Student: Which surface of the target, an OmpR/PhoB-type domain-containing protein from Bordetella, does this nanobody cover?

The target sequence: MVAGAAAISGSAGLVRPAPRGQPWRVLYQGWVLVTPTGKRIHLTSTERACFACLLDNPKRELSRAAMRAFMTATNLRSVNVAISRLRKKVQDSGDRLPLHTVHGMGYVFVGDLATQE

The starting nanobody: QVQLVESGGGLAKPGGSLRLSCVATGTLYGVLSKGWYRQAPGKDRELVAEIFSDGDIFYADSVKGRFTISRDDAKNAVYLQMSDLKSEDTAVYYCNILSLRSPSSLSDYYHYWGQGTRVTVSS

A model of the two together, with the target as the first chain:
């Protein structure tokens, strides 16, 4: 790989932070998230619903429409709080949750999330 | 193309402070997060602090309460205020911006990295 700005415009931007490890997985019918380093995170019902939507979407997007259609009685503010709390839970285990807000759309999971448990 | 330029590294004594700055040049599409990673000799690069586009902020446990991340979106900048520095904080610090590669809604995300700025904490 060529160092410098030209290389960055190409392949360098695809490199993920180390350690990468295994893909993210969801086990036990959506109740446990497994991080790339093998840590097990117990999910709340809201967090589980978020991952159900992500797994059902090949692009790993969680749209506002999907949130409302799947998560009855939940508003966007409640999902934002749940995701912030989940980021902290994952951080406490030593990993980084790659779930990011996309303006006008909802959330995207920027990482390798295995298709089924 | 996009370049990230870090500054503010250097030598500090234990208990001291440093402020790291990172400014992006070029065009960024749909910034998802800005952050700081570090790599000590012989170790893997690790996340130090990250600020998400929704304003959520995370810190590594080892720096929580001592480091503060902030951003200036108008300047495409991210900062790390480091206080109460310890010898364990000695590392090369890398700016990272996670952004869409194009303005489309495709899942084509890029981690842009700076070249790093060295921080050395020694008595």
């Amino acid at each position: 790989m060529v160092a410098g700005a030209a290389a960055i415009s190409g392949s360098a931007g695809l490199v993920r932070p180390a350690p990468r490890g295994q893909p993210w997985r969801v086990l036990y019918q959506g109740w446990v998230l497994v991080t790339p380093t093998g840590k097990r995170i117990h999910l709340t019902s809201t967090e589980r619903a978020c991952f159900a939507c992500l797994l059902d979407n090949p692009k790993r997007e969680l749209s506002r429409a999907a949130m409302r259609a799947f998560m009855t009685a939940t508003n966007l503010r409640s999902v934002n709080v749940a995701i912030s709390r989940l980021r902290k839970k994952v951080q406490d285990s030593g990993d980084r949750l790659p779930l990011h807000t996309v303006h006008g759309m909802g959330y995207v999971f920027v990482g390798d999330l295995a298709t089924q448990e | 193309q996009v370049q990230l330029v870090e500054s503010g590294g250097g030598l500090a004594k234990p208990g001291g402070s440093l402020r790291l700055s990172c400014v992006a040049t070029g065009t960024l599409y749909g910034v998802l997060s800005k952050g700081w990673y570090r790599q000590a000799p012989g170790k893997d690069r690790e996340l130090v602090a990250e600020i998400f586009s929704d304003g959520d902020i995370f810190y590594a446990d080892s720096v929580k309460g001592r480091f503060t991340i902030s951003r200036d979106d108008a300047k495409n900048a991210v900062y790390l205020q480091m206080s109460d520095l310890k010898s364990e904080d000695t590392a090369v610090y890398y700016c990272n911006i996670l952004s869409l590669r194009s303005p489309s809604s495709l899942s084509d995300y890029y981690h842009y990295w700076g070249q790093g700025t060295r921080v050395t904490v020694s008595s």

Tutor: It covers one side of a helix and the neighboring strands and loops. Numbering runs sequentially along each chain, without an antibody scheme. All structures and binding effects here are computed and would need experiments to confirm them.

Student: Is the binder predicted to bind better with threonine in place of its Asp54?

Tutor: No, about the same. This CDR2 aspartate forms a salt bridge with the target's Arg87 and a hydrogen bond with its Thr101. Threonine only rests against Thr101, in a shifted pose. The binder's Asp56 also pairs with Arg87 in the starting design, which may make the loss tolerable.

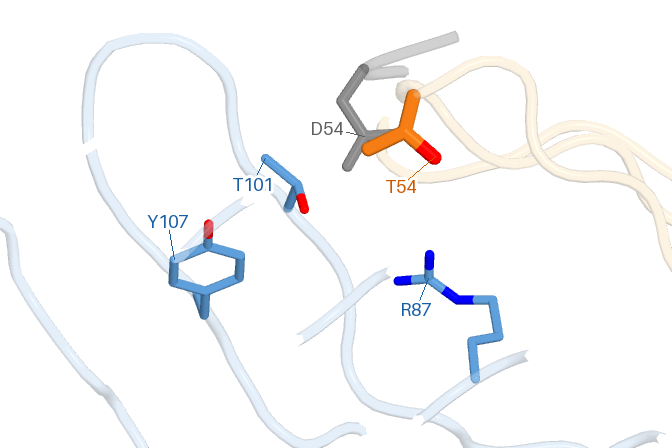
Threonine (orange) in place of Asp54 (gray), with the target's Arg87, Thr101 and Tyr107 (blue). Here and below, any dashes link polar atoms that lie close in one sampled model; a bond that most other predictions lack is treated as absent in the text.

Student: Would tryptophan in place of Tyr109, in CDR3, bind better or worse than the parent sequence, our best so far?

Tutor: Neither; the prediction is about the same. Tyrosine lies against the target's Val108 and Val110. The binder shifts, and the larger ring keeps only Val110.

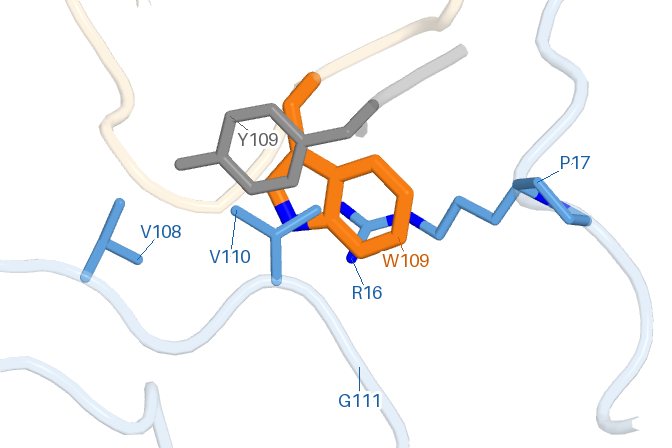
Tryptophan in place of Tyr109, near the target's Val108 and Val110.

Student: Does tryptophan in place of Ser33 make the binder stickier?

Tutor: No, it is predicted to be far less sticky. This CDR1 serine just grazes the target's Arg96 and His100. With tryptophan, no reliable binding arrangement emerges, perhaps because the ring has no room.

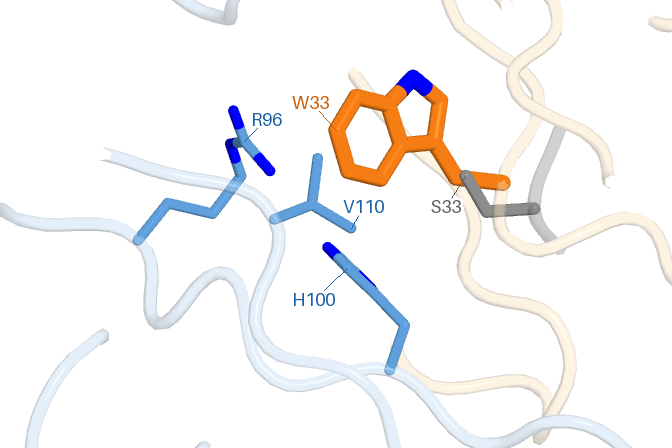
Tryptophan in place of Ser33, with the target's Arg96, His100 and Val110.

Student: Does it bind better with asparagine in place of Tyr109?

Tutor: No, predicted binding is about the same. The pose moves, and asparagine keeps the target's Val110 while losing Val108. An aromatic ring seems dispensable in this parent sequence.

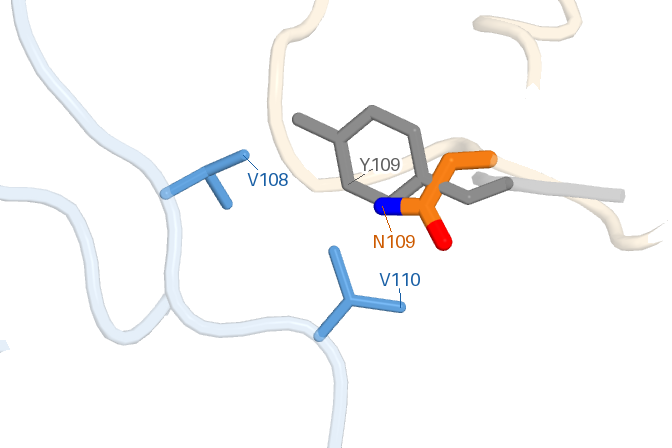
Asparagine in place of Tyr109, beside the target's Val108 and Val110.

Student: Would the variant with serine in place of Phe58 bind better or worse?

Tutor: Worse than the parent sequence, as modelled. This CDR2 ring lies against the target's helix at Arg87, Lys88 and Gln91. Serine offers a hydrogen bond to Gln91 in an altered pose, which apparently cannot replace broad packing against those long side chains.

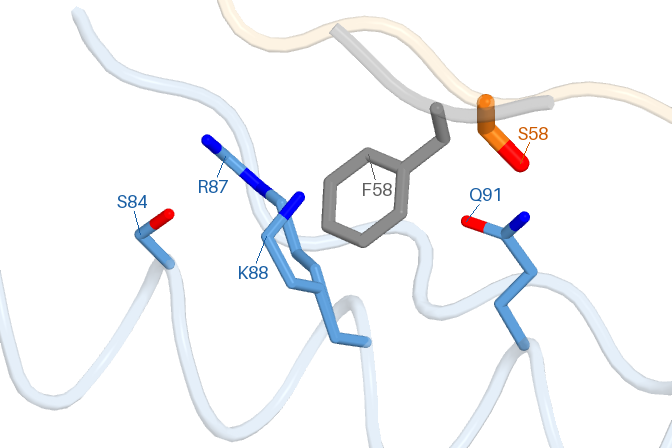
Serine in place of Phe58, with the target's Arg87, Lys88 and Gln91.

Student: Does glycine in place of Ser107 make it stickier?

Tutor: No, it is expected to be about equally sticky. This CDR3 serine only brushes the target's Lys59, Glu61 and Val108, so there seems little to lose. After a shift, glycine brushes just Glu61.

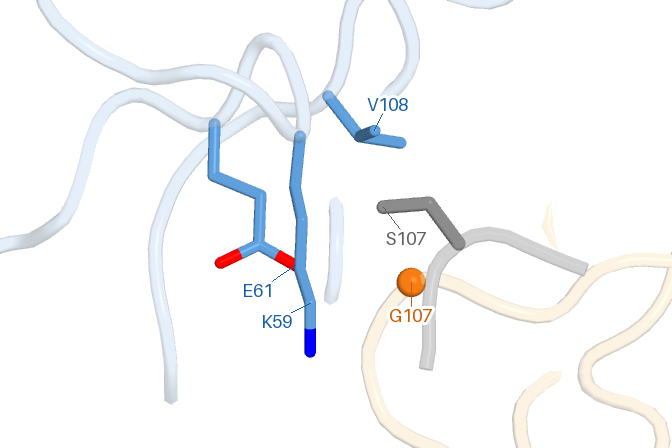
Glycine in place of Ser107, near the target's Lys59, Glu61 and Val108.

Student: Does it bind better with serine in place of Tyr110?

Tutor: Yes, it is predicted to bind better, and this variant becomes the parent sequence. The CDR3 tyrosine rests on the target's Ser9 and Gly13 and hydrogen-bonds to the Ser9 backbone. Serine bonds to the Gly13 backbone instead. The pose changes too, so a smaller side chain may let the binder settle more comfortably.

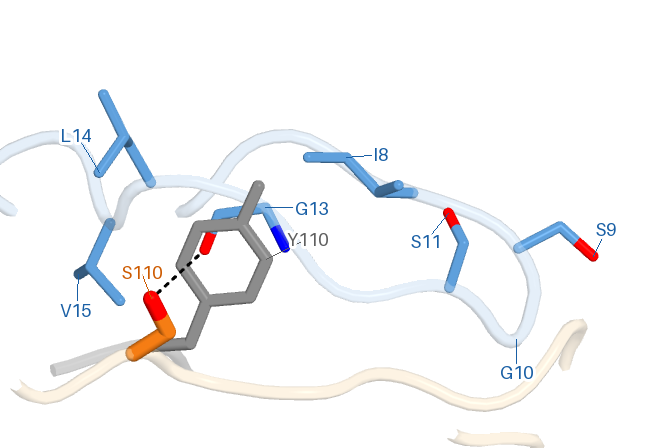
Serine in place of Tyr110, with target residues including Ser9 and Gly13.

Student: Would glycine in place of Tyr109 bind better or worse than this new parent?

Tutor: Far worse, by prediction. Glycine loses the target's Val108 and hardly reaches Val110. As the binder moves, its Leu32 also leaves the target's Val102, and its Phe58 leaves Arg96. Losing the side chain may both remove a support and loosen CDR3.

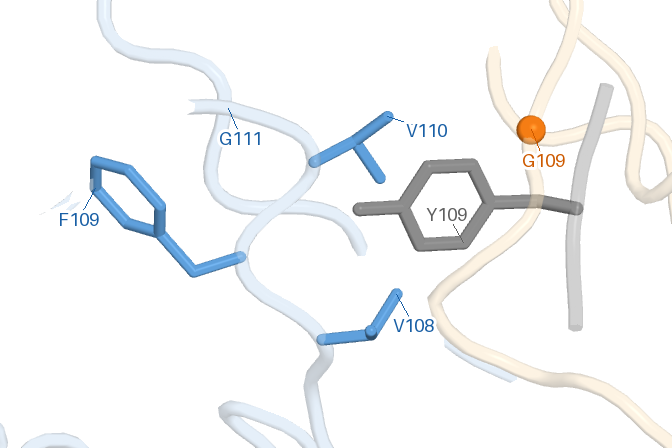
Glycine in place of Tyr109, with the target's Val108, Phe109 and Val110.

Student: Does valine in place of Tyr109 make it stickier?

Tutor: No, less sticky in the prediction. Valine holds the target's Val110 but not Val108, and the shifted binder loses packing of Asp56 on the target's Arg87 and of Phe58 on its Arg96. Asparagine and tryptophan keep the same local contact without penalty, though in the earlier parent, so that contact alone does not explain the result.

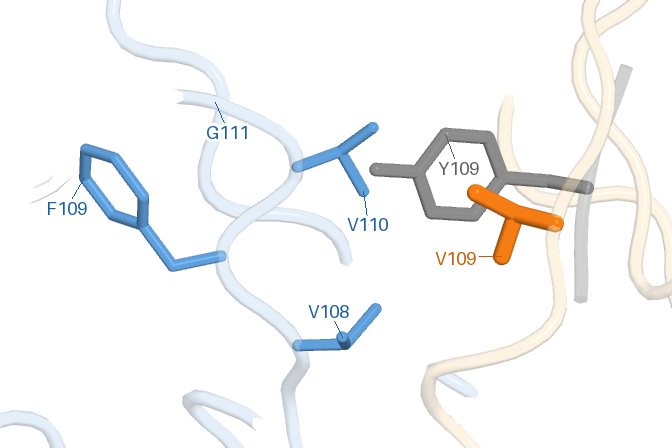
Valine in place of Tyr109, near the target's Val108 and Val110.

Student: Does it bind better with tyrosine in place of Phe52?

Tutor: Yes, better as computed, and the substitution is carried forward. Both rings at this CDR2 position lie against the target's Arg87 and His100. With a shift in pose, tyrosine adds a hydrogen bond to the target's Leu97 backbone. Its hydroxyl probably supplies a polar anchor without sacrificing packing.

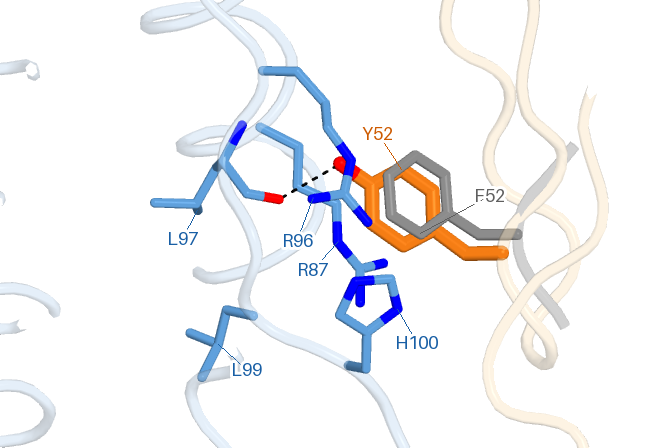
Tyrosine in place of Phe52, with the target's Arg87, Leu97 and His100.

Student: Would methionine in place of Leu106 bind better or worse?

Tutor: Predicted binding is better, so it joins the parent sequence. The CDR3 leucine touches the target's Glu61 and Met105. Methionine keeps both and reaches Ser63 and Val102, plausibly because its longer, flexible chain follows the surface of these strands.

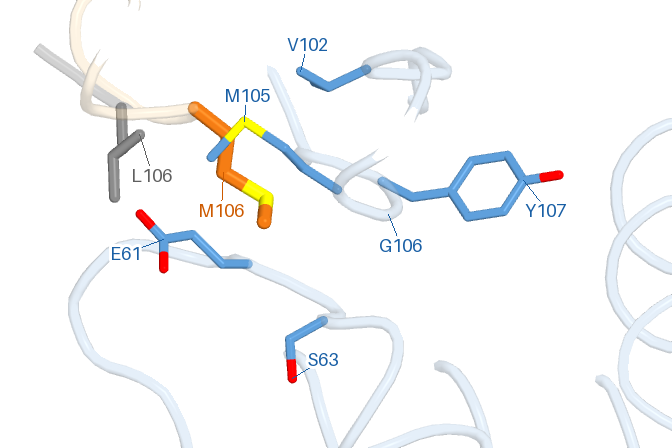
Methionine in place of Leu106, with the target's Glu61, Ser63, Val102 and Met105.

Student: Does isoleucine in place of Ser105 make it stickier?

Tutor: No, about equally sticky as modelled. This CDR3 serine skims the target's Glu61, and isoleucine finds no lasting partner for its hydrophobic surface.

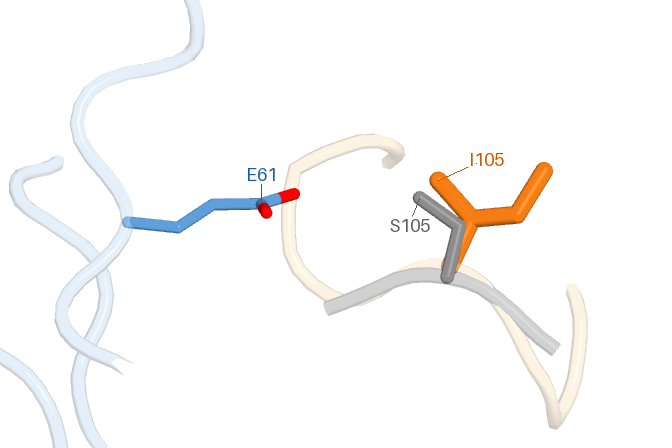
Isoleucine in place of Ser105, with the target's Glu61.

Student: Does it bind better with lysine in place of Glu50?

Tutor: No, it is predicted to bind far worse. This CDR2 glutamate lies against the target's Arg96 and forms a salt bridge with it. The lysine variant has no dependable pose, probably because repulsion between positive charges replaces that attraction.

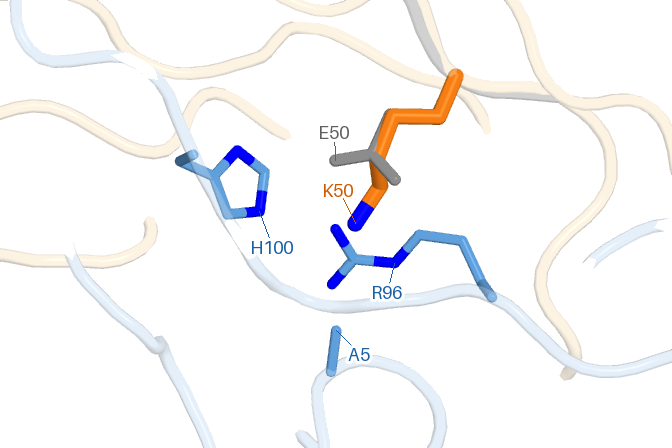
Lysine in place of Glu50, laid onto the parent sequence's pose, near the target's Arg96 and His100.

Student: Would alanine in place of Leu98 bind better or worse?

Tutor: Worse, according to the prediction. This CDR3 leucine sits against the target's His100 and Val110, and alanine holds neither. The binder's Leu32 also loses the target's Val102, and its Tyr109 loses Val108, suggesting that leucine supports the surrounding packing.

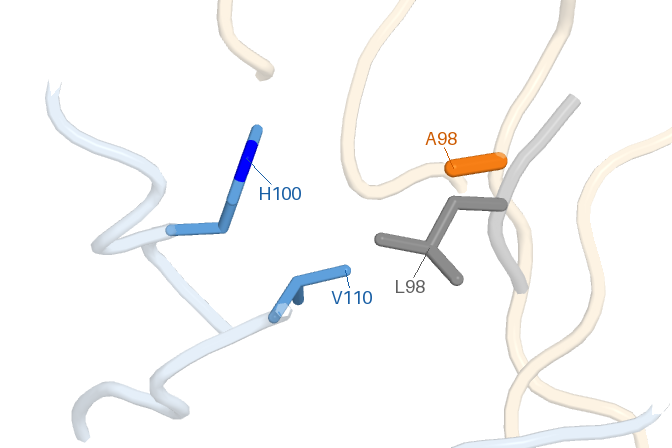
Alanine in place of Leu98, with the target's His100 and Val110.

Student: Does asparagine in place of Ser33 make it stickier?

Tutor: No, it is expected to be less sticky. Asparagine presses on the target's His100, which serine only grazes. However, the binder loses backbone hydrogen bonds from Leu32 to His100 and from Tyr59 to the target's Gln91, along with Phe58's packing on Arg96. As with tryptophan, added bulk may disturb the fit.

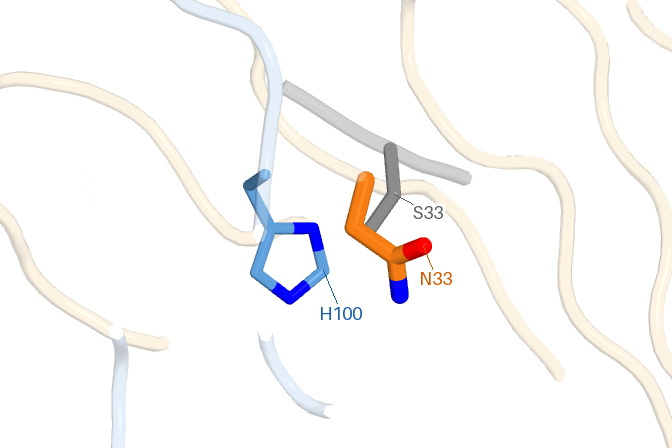
Asparagine in place of Ser33, beside the target's His100.

Student: Does it bind better with arginine in place of Ser104?

Tutor: No, the computed binding is about the same. This CDR3 serine is only faintly in touch with the target's Met105, and arginine makes no stable contact.

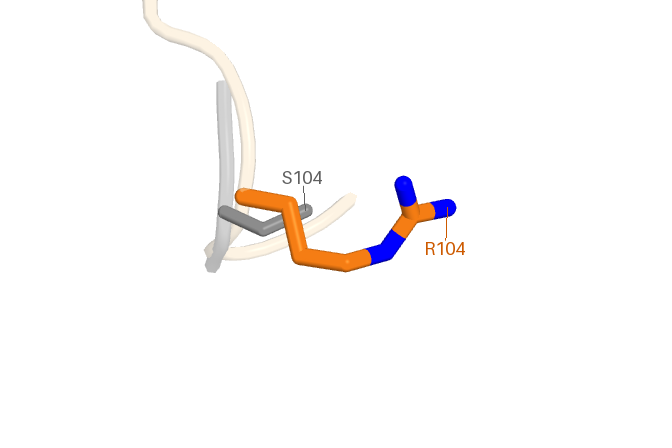
Arginine in place of Ser104, with no target residue close enough to draw.

Student: Would threonine in place of Tyr59 bind better or worse?

Tutor: Neither; it is predicted to be about the same. Both residues at this CDR2 position hydrogen-bond to the target's Gln91 through their own backbone, which probably explains why the side chain matters little.

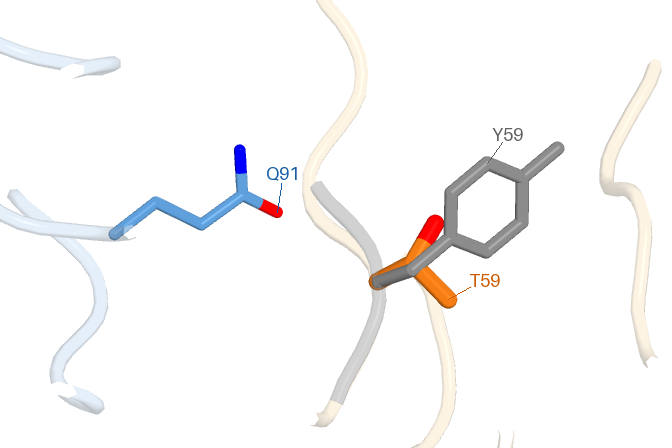
Threonine in place of Tyr59, with the target's Gln91.

Student: Which design is best overall?

Tutor: The one with serine in place of Tyr110, tyrosine in place of Phe52 and methionine in place of Leu106. It is predicted to bind far better than the starting nanobody, and its interface is modelled with confidence.

Its sequence: QVQLVESGGGLAKPGGSLRLSCVATGTLYGVLSKGWYRQAPGKDRELVAEIYSDGDIFYADSVKGRFTISRDDAKNAVYLQMSDLKSEDTAVYYCNILSLRSPSSMSDYSHYWGQGTRVTVSS

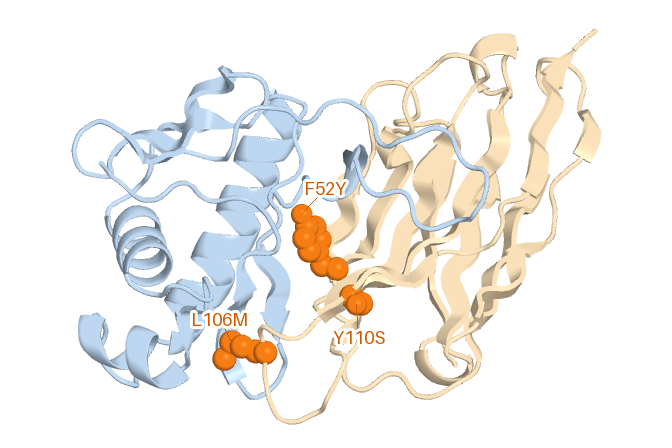
The final complex, with the target pale blue, the binder pale orange and the substituted side chains as orange spheres.

Student: What does this target want from a binder?

Tutor: In CDR2, the predictions favor an acidic residue at 50 facing the target's Arg96, a ring at 58 against its helix, and tyrosine at 52 to combine packing with a bond to its Leu97 backbone. The binder's Asp54 and Asp56 both pair with the target's Arg87, although threonine can stand in at 54.

In CDR3, they favor leucine at 98 against the target's His100 and Val110, flexible methionine at 106 across its strands, tyrosine at 109 over its valines, and a small serine at 110. The substitutions tried at binder positions 59, 104, 105 and 107 make little predicted difference.

They argue against a positive charge at 50, side chains bulkier than serine at 33, trimming 58 or 98 to a small residue, and glycine or valine at 109.